A minibinder against ribosome-binding factor A

The target is ribosome-binding factor A from Bacteria candidate phyla.

Target sequence: MRRERIASVIEREISNIVTREMKDPRLGFVTITEVRISPDLKEATVYFSSLEKPSENLRTLNRAKGYIRSTLAHRVRIKVIPQLEFKIDESYEKGKHLDELFKEISKGNQEE

Starting binder sequence: SKLKAITEEAKADLERAIRVVKKQLAQLKYELAMTKKRLAAAGGKDPALIQDKADIKNEIKQAKKMLRVYQGMLRRYIRLLKIIDAQ

No experiment stands behind the structures or binding outcomes described here; all are computed predictions.

The first mutant, E9D, is a non-event for predicted binding. Glu9, on the binder's first helix, only grazes the target's Lys94, and the shorter aspartate does the same. The starting design remains the parent, the best design so far and the basis for the next mutant.

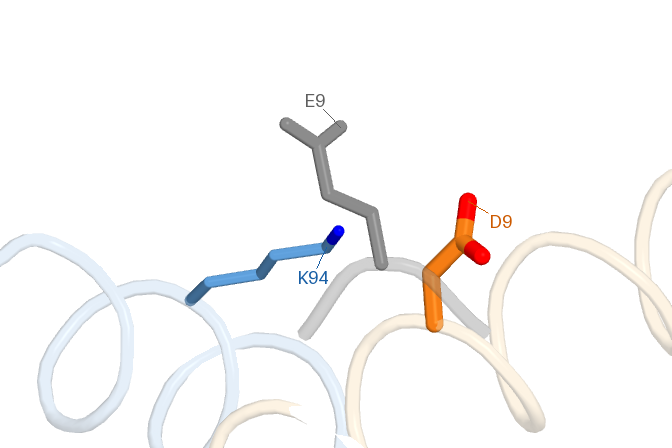
E9D beside target Lys94, with the old side chain in gray, the new one in orange and the target in blue. Here and below, any dashes link polar atoms that lie close in one sampled model; the discussion ignores those that don't recur across predictions.

The L3E mutant brings no gain and no loss in modelled binding. Leu3, on the first helix, brushes the target's Leu101, whereas glutamate finds no lasting partner. Binder Arg76 also stops resting on target Phe102, at no apparent cost. The parent is unchanged.

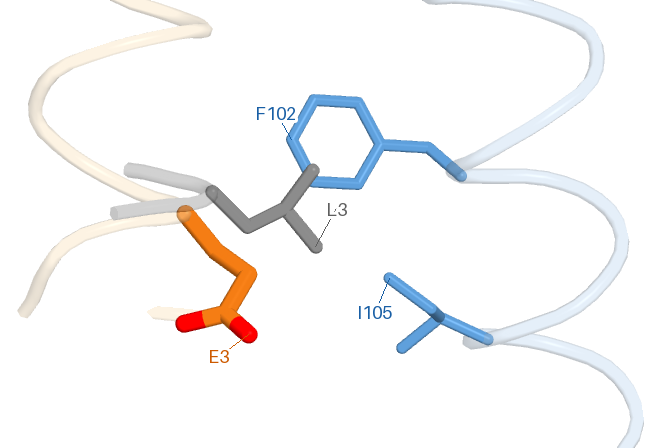
L3E with target Phe102 and Ile105, the old binder superimposed on the new pose.

For A17L with Y70F, the predicted verdict is greatly improved binding. Ala17 on the first helix has no stable contact, but leucine reaches the target's Thr33, Ser91 and Tyr92. On the second helix, Phe70 gives up the tyrosine's hydrogen bond to target Ser49 and stays against Tyr92. Added nonpolar burial is a plausible cause, although the two contributions cannot be separated. Both mutations pass into the parent.

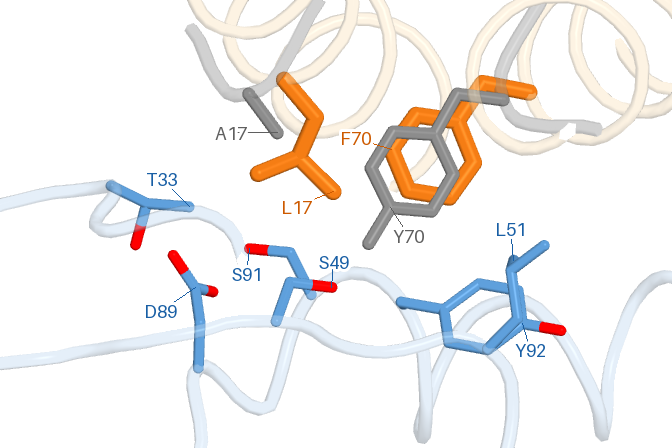
Y70F and A17L among target Thr33, Ser49, Leu51, Asp89, Ser91 and Tyr92.

Computed binding with F70I and R76Q worsens. Isoleucine loses the ring's contact with target Tyr92, while glutamine, further along the second helix, keeps target Phe102 but forfeits the salt bridge and packing with Asp99. Binder Leu17 and Met66 also part from target Ser91 and Phe29, respectively. Either mutation could be responsible, and neither is kept.

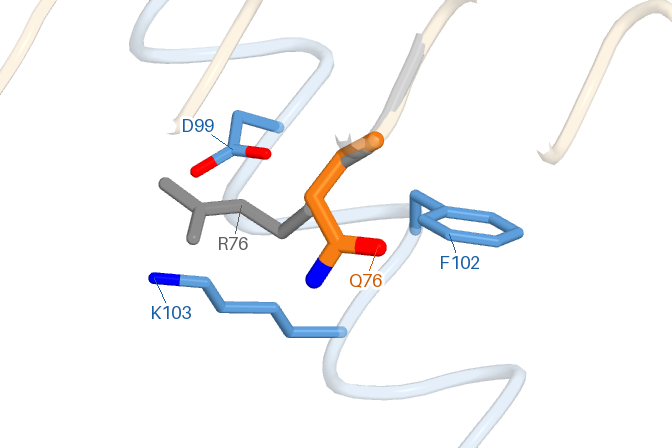
R76Q with target Asp99, Phe102 and Lys103.

L14F is a gain for predicted binding. Leu14 on the first helix makes no consistent contact, whereas phenylalanine lies against Ser91, Tyr92 and Gly95 on a target helix. Glycine has no side chain, so it probably leaves room for a flat ring to settle close to the backbone. Binder Leu17 loses target Tyr92 and binder Glu59 loses target Phe29, but the trade appears worthwhile, and this mutant becomes the parent.

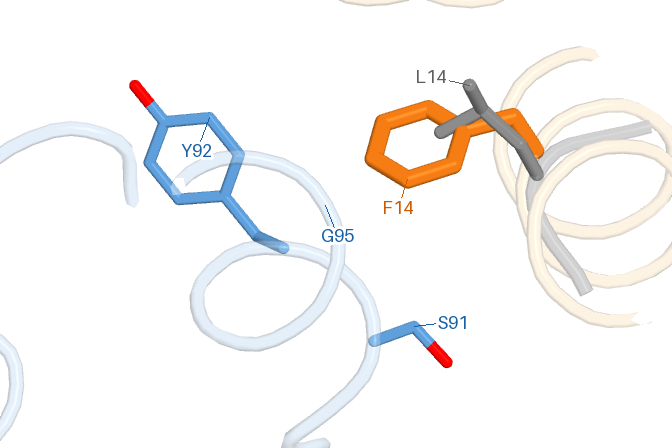
L14F with target Ser91, Tyr92 and Gly95.

The mutant carrying L17R and L28D is one to drop, with far weaker binding predicted. On the first helix, Arg17 still touches target Thr33 and forms a salt bridge with Asp89 and a hydrogen bond with Ser91. Asp28 turns a glancing contact into a salt bridge with target Arg20. Meanwhile, binder Phe14 leaves target Gly95, and binder Arg16 switches from target Asp89 to Glu34. The new ion pairs may not repay the disturbed packing and the cost of stripping water from charged groups.

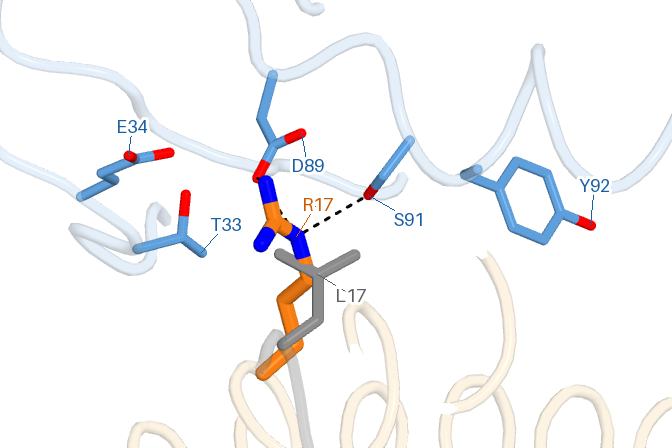
L17R among target Thr33, Glu34, Asp89, Ser91 and Tyr92.

The computed verdict on I6V is steady binding. Ile6 on the first helix rests against target Leu98, which valine, one carbon smaller, hardly reaches. That contact seems to contribute little, and the parent retains isoleucine.

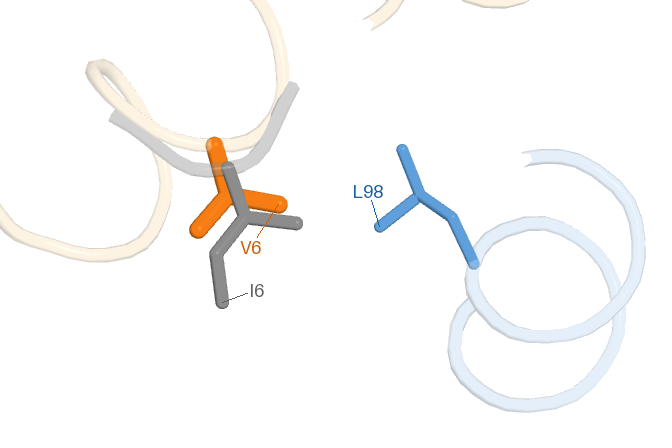
I6V beside target Leu98.

Predicted binding with V20A and L80E improves. Alanine on the first helix keeps the valine's contact with target Thr33, and glutamate on the second keeps the leucine's with Phe102. The gains lie elsewhere: binder Val21 meets target Thr31, and binder Leu3 and Thr7 meet Phe102, although binder Glu59 leaves target Thr19. A smaller residue at position 20 may let the helix sit closer to the target's strand, but neither mutation is tested alone. Both are carried forward.

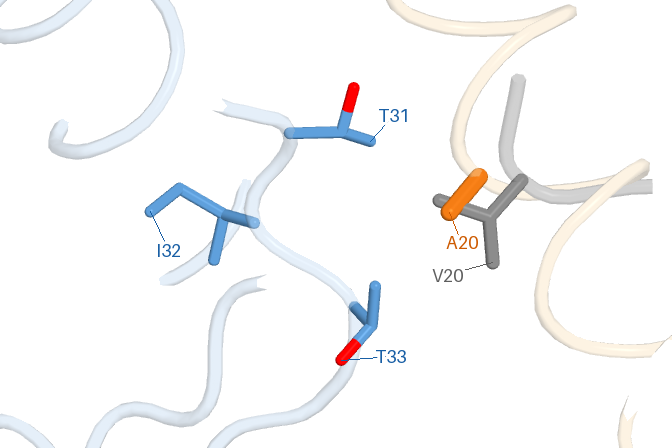
V20A with target Thr31, Ile32 and Thr33.

T7F makes no real difference to expected binding. On the first helix, the threonine's contact with target Phe102 gives way to a ring contact with Leu98. Binder Glu9 gains a salt bridge to target Lys94, and binder Leu17 regains target Tyr92. The contacts do not explain why these additions bring no benefit, and the parent stands.

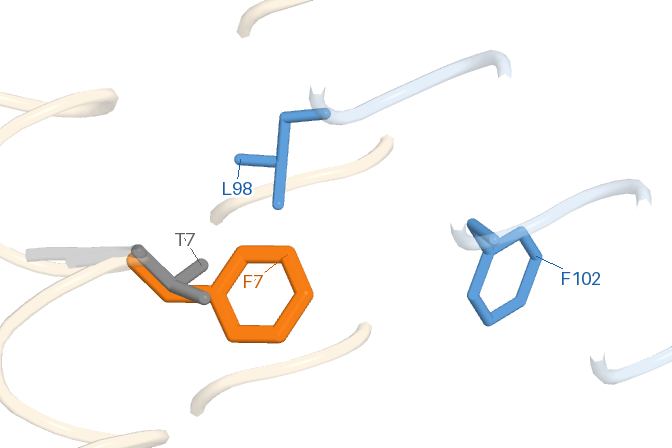
T7F with target Leu98 and Phe102.

The mutant combining I6V and R76H shows neither gain nor loss in predicted binding. This time valine maintains the contact with target Leu98. Histidine replaces the arginine's salt bridge to target Asp99 with a hydrogen bond and lies against both Asp99 and Phe102, suggesting that the charge is dispensable. Neither mutation is adopted.

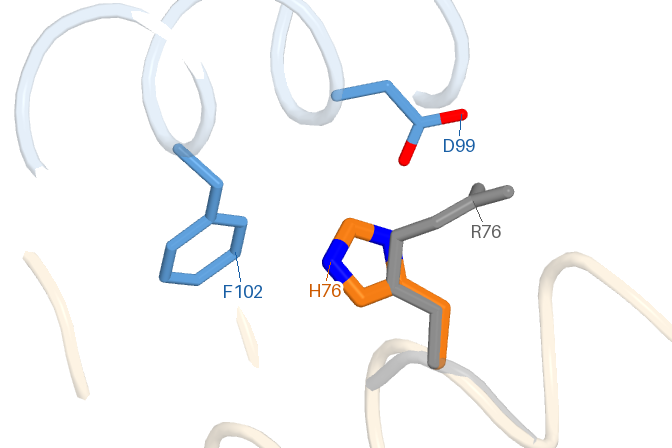
R76H with target Asp99 and Phe102.

For M73Y, the modelled verdict is unchanged binding. Met73 on the second helix already covers the target's Tyr92, Gly95 and Lys96, and tyrosine extends this to Asp99. Binder Tyr77 gains packing against Gly95 but loses its hydrogen bond to Asp99, so the changes may cancel. Methionine stays.

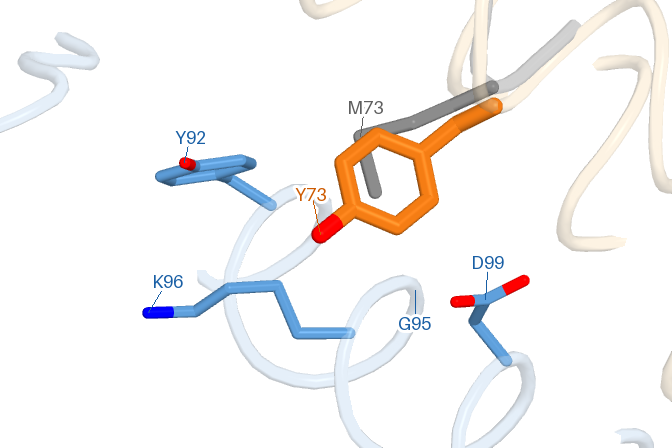
M73Y with target Tyr92, Gly95, Lys96 and Asp99.

Predicted binding with D52V holds. Whether aspartate or valine, this second-helix residue only skims target Arg20. Binder Tyr77 gains packing against target Asp99, and the salt bridge from binder Asp55 to target Lys23 disappears without evident penalty. The parent is retained.

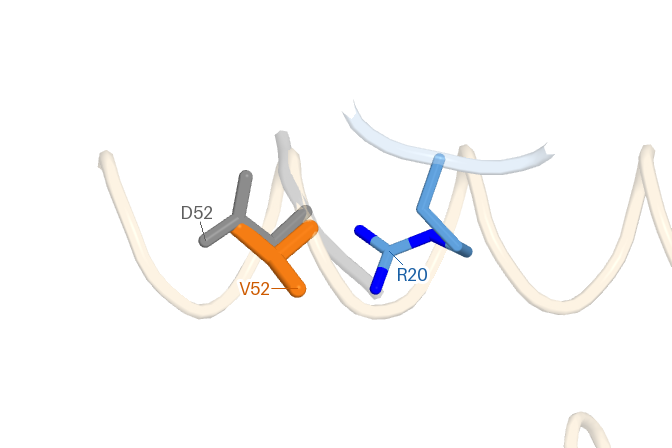
D52V beside target Arg20.

D52E with R76T is a non-event for computed binding. The longer Glu52 of the binder reaches target Arg20 to form a salt bridge, while the short Thr76 loses the bridge to target Asp99 and scarcely meets it or Phe102. Binder Asp55 again separates from target Lys23. Ion pairs in these regions seem easily traded, and neither mutation is kept.

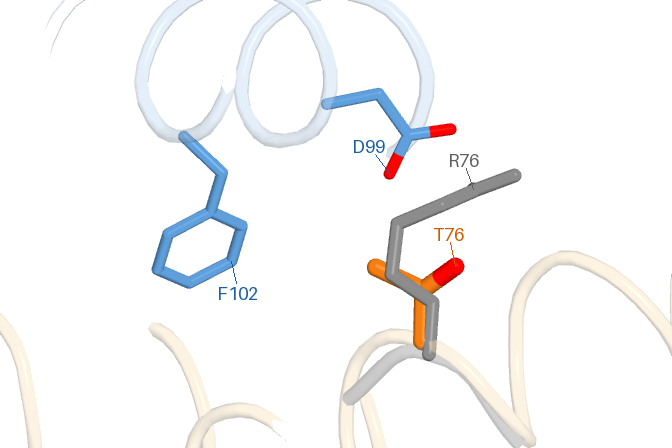
R76T with target Asp99 and Phe102.

The mutant with A10W and D13Y is discarded, as it is predicted to bind far worse. Ala10 on the first helix only brushes target Leu98, whereas tryptophan spreads over Ser91, Lys94, Gly95 and Leu98. Tyr13 loses the aspartate's hydrogen bond and close fit to Ser91. Binder Phe70 also leaves target Leu51, and binder Tyr77 loses its hydrogen bond to target Asp99. The added bulk may prop the interface apart, or the loss at Ser91 may be costly in itself.

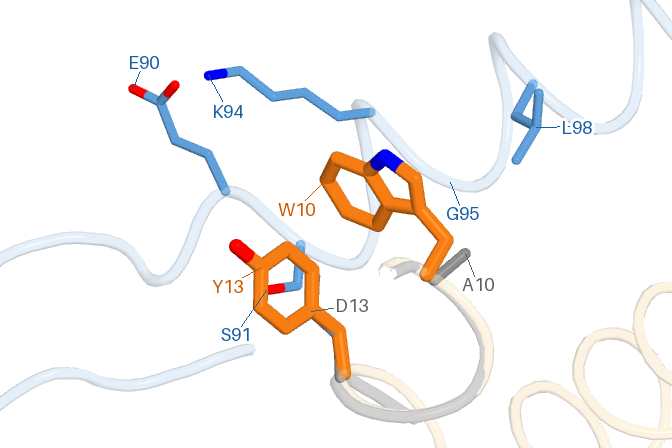
A10W and D13Y among target Glu90, Ser91, Lys94, Gly95 and Leu98.

The predicted verdict on A20M with F70K is weakened binding. Methionine keeps target Thr33 and adds Glu11. Lysine stays against target Tyr92 and forms a hydrogen bond to Ser49, but lacks the ring's contact with Leu51. Placing a charge beside these nonpolar groups is probably unfavorable, and renewed bulk at position 20 may also matter. The parent keeps Ala20 and Phe70.

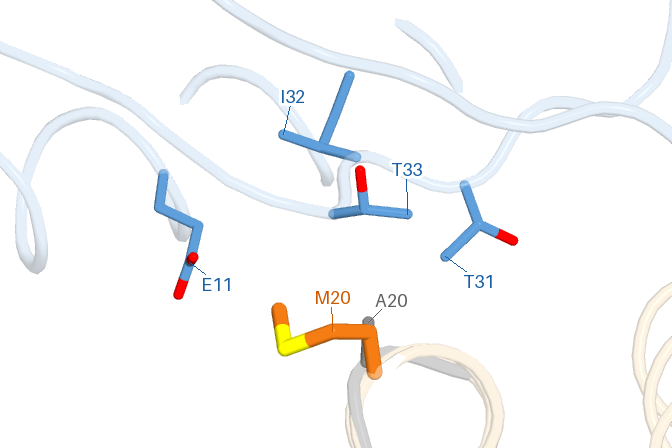
A20M with target Glu11, Thr31, Ile32 and Thr33.

Modelled binding with E59L and E80Q holds. On the second helix, Leu59 exchanges a salt bridge to target Arg20 for packing against Arg20 and Phe29, while Gln80 lies on target Phe102 as glutamate does. Arginine offers a hydrocarbon stem as well as a charged tip, which may explain why it accepts either partner. The parent does not change.

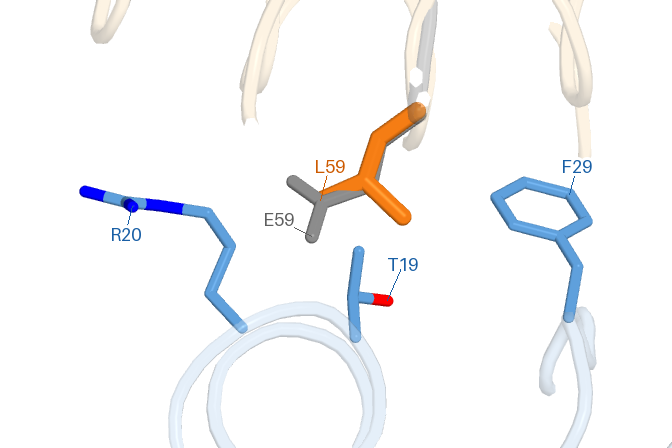
E59L with target Thr19, Arg20 and Phe29.

A63K with V69F is a large loss for predicted binding. Both second-helix positions keep their target partners: Phe29 for Lys63, which adds a hydrogen bond to Thr31, and Leu51 and Tyr92 for Phe69. On the first helix, however, Val21 loses target Thr31, and Gln24 loses target Phe29 and its hydrogen bond to Thr19. One or both larger side chains probably crowd a surface that already fits closely. Neither is carried forward.

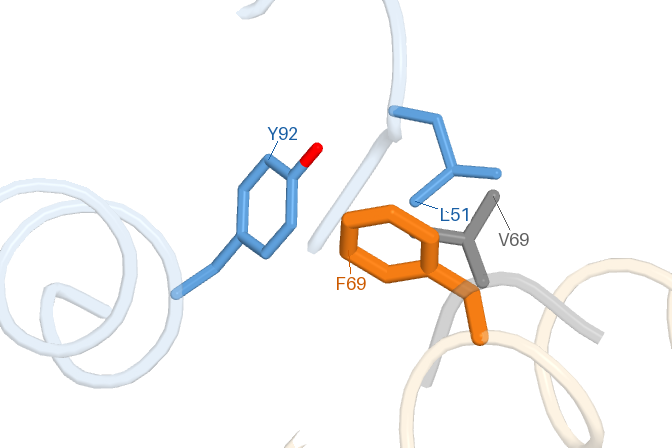
V69F with target Leu51 and Tyr92.

The mutant pairing I56V with E59L offers no gain and no loss in expected binding. Val56 on the second helix touches target Arg20 as isoleucine does, and Leu59 again trades its salt bridge for packing against Arg20 and Phe29. Binder Asp52 now pairs with Arg20, perhaps in compensation, while binder Asp55 releases target Lys23. The parent stands.

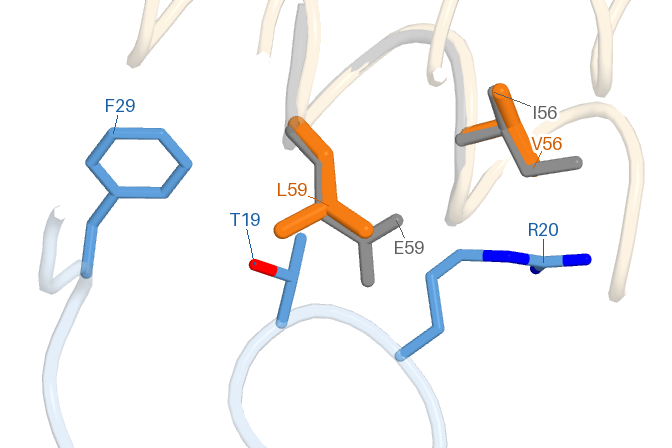
E59L and I56V with target Thr19, Arg20 and Phe29.

The best design in the series carries L14F, A17L, V20A, Y70F and L80E, and is predicted to bind far better than the starting binder.

Final binder sequence: SKLKAITEEAKADFERLIRAVKKQLAQLKYELAMTKKRLAAAGGKDPALIQDKADIKNEIKQAKKMLRVFQGMLRRYIRELKIIDAQ

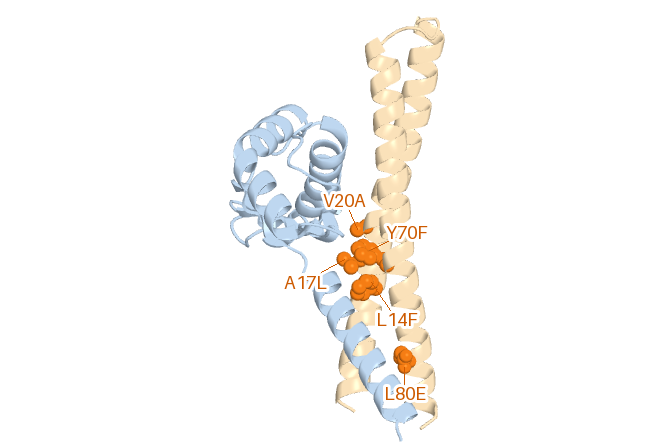
The whole final complex, with the target in pale blue, the binder in pale orange and the side chains that differ from the start as orange spheres.

The predictions favor a binder that lays well-fitted nonpolar side chains around the target's Ser91, Tyr92 and Gly95 and the nearby Thr33 and Leu51. Phenylalanine at binder position 14 has the clearest support, because it is tested alone. Leucine at 17, phenylalanine at 70 and a small residue at 20 are favored on the evidence of paired mutations. Around them, binder Met66, Val69, Met73 and Tyr77 extend the packing from target Phe29 to Phe102, while binder Asp13 and Gln24 supply hydrogen bonds to target Ser91, Thr19 and Thr31.

The predictions tolerate the substitutions tried at binder positions 3, 6, 7, 9, 52, 56, 59 and 73, as well as histidine or threonine at 76, and the salt bridges to target Arg20, Lys23 and Asp99 appear individually replaceable. They disfavor mutants that put a charge at 17 or 70, remove the ring at 70, or add bulk at 10 and 13 or at 63 and 69, although each of these losses involves a pair of mutations. On this target, predicted binding benefits from filling open nonpolar sites while keeping side chains small where the surfaces already meet.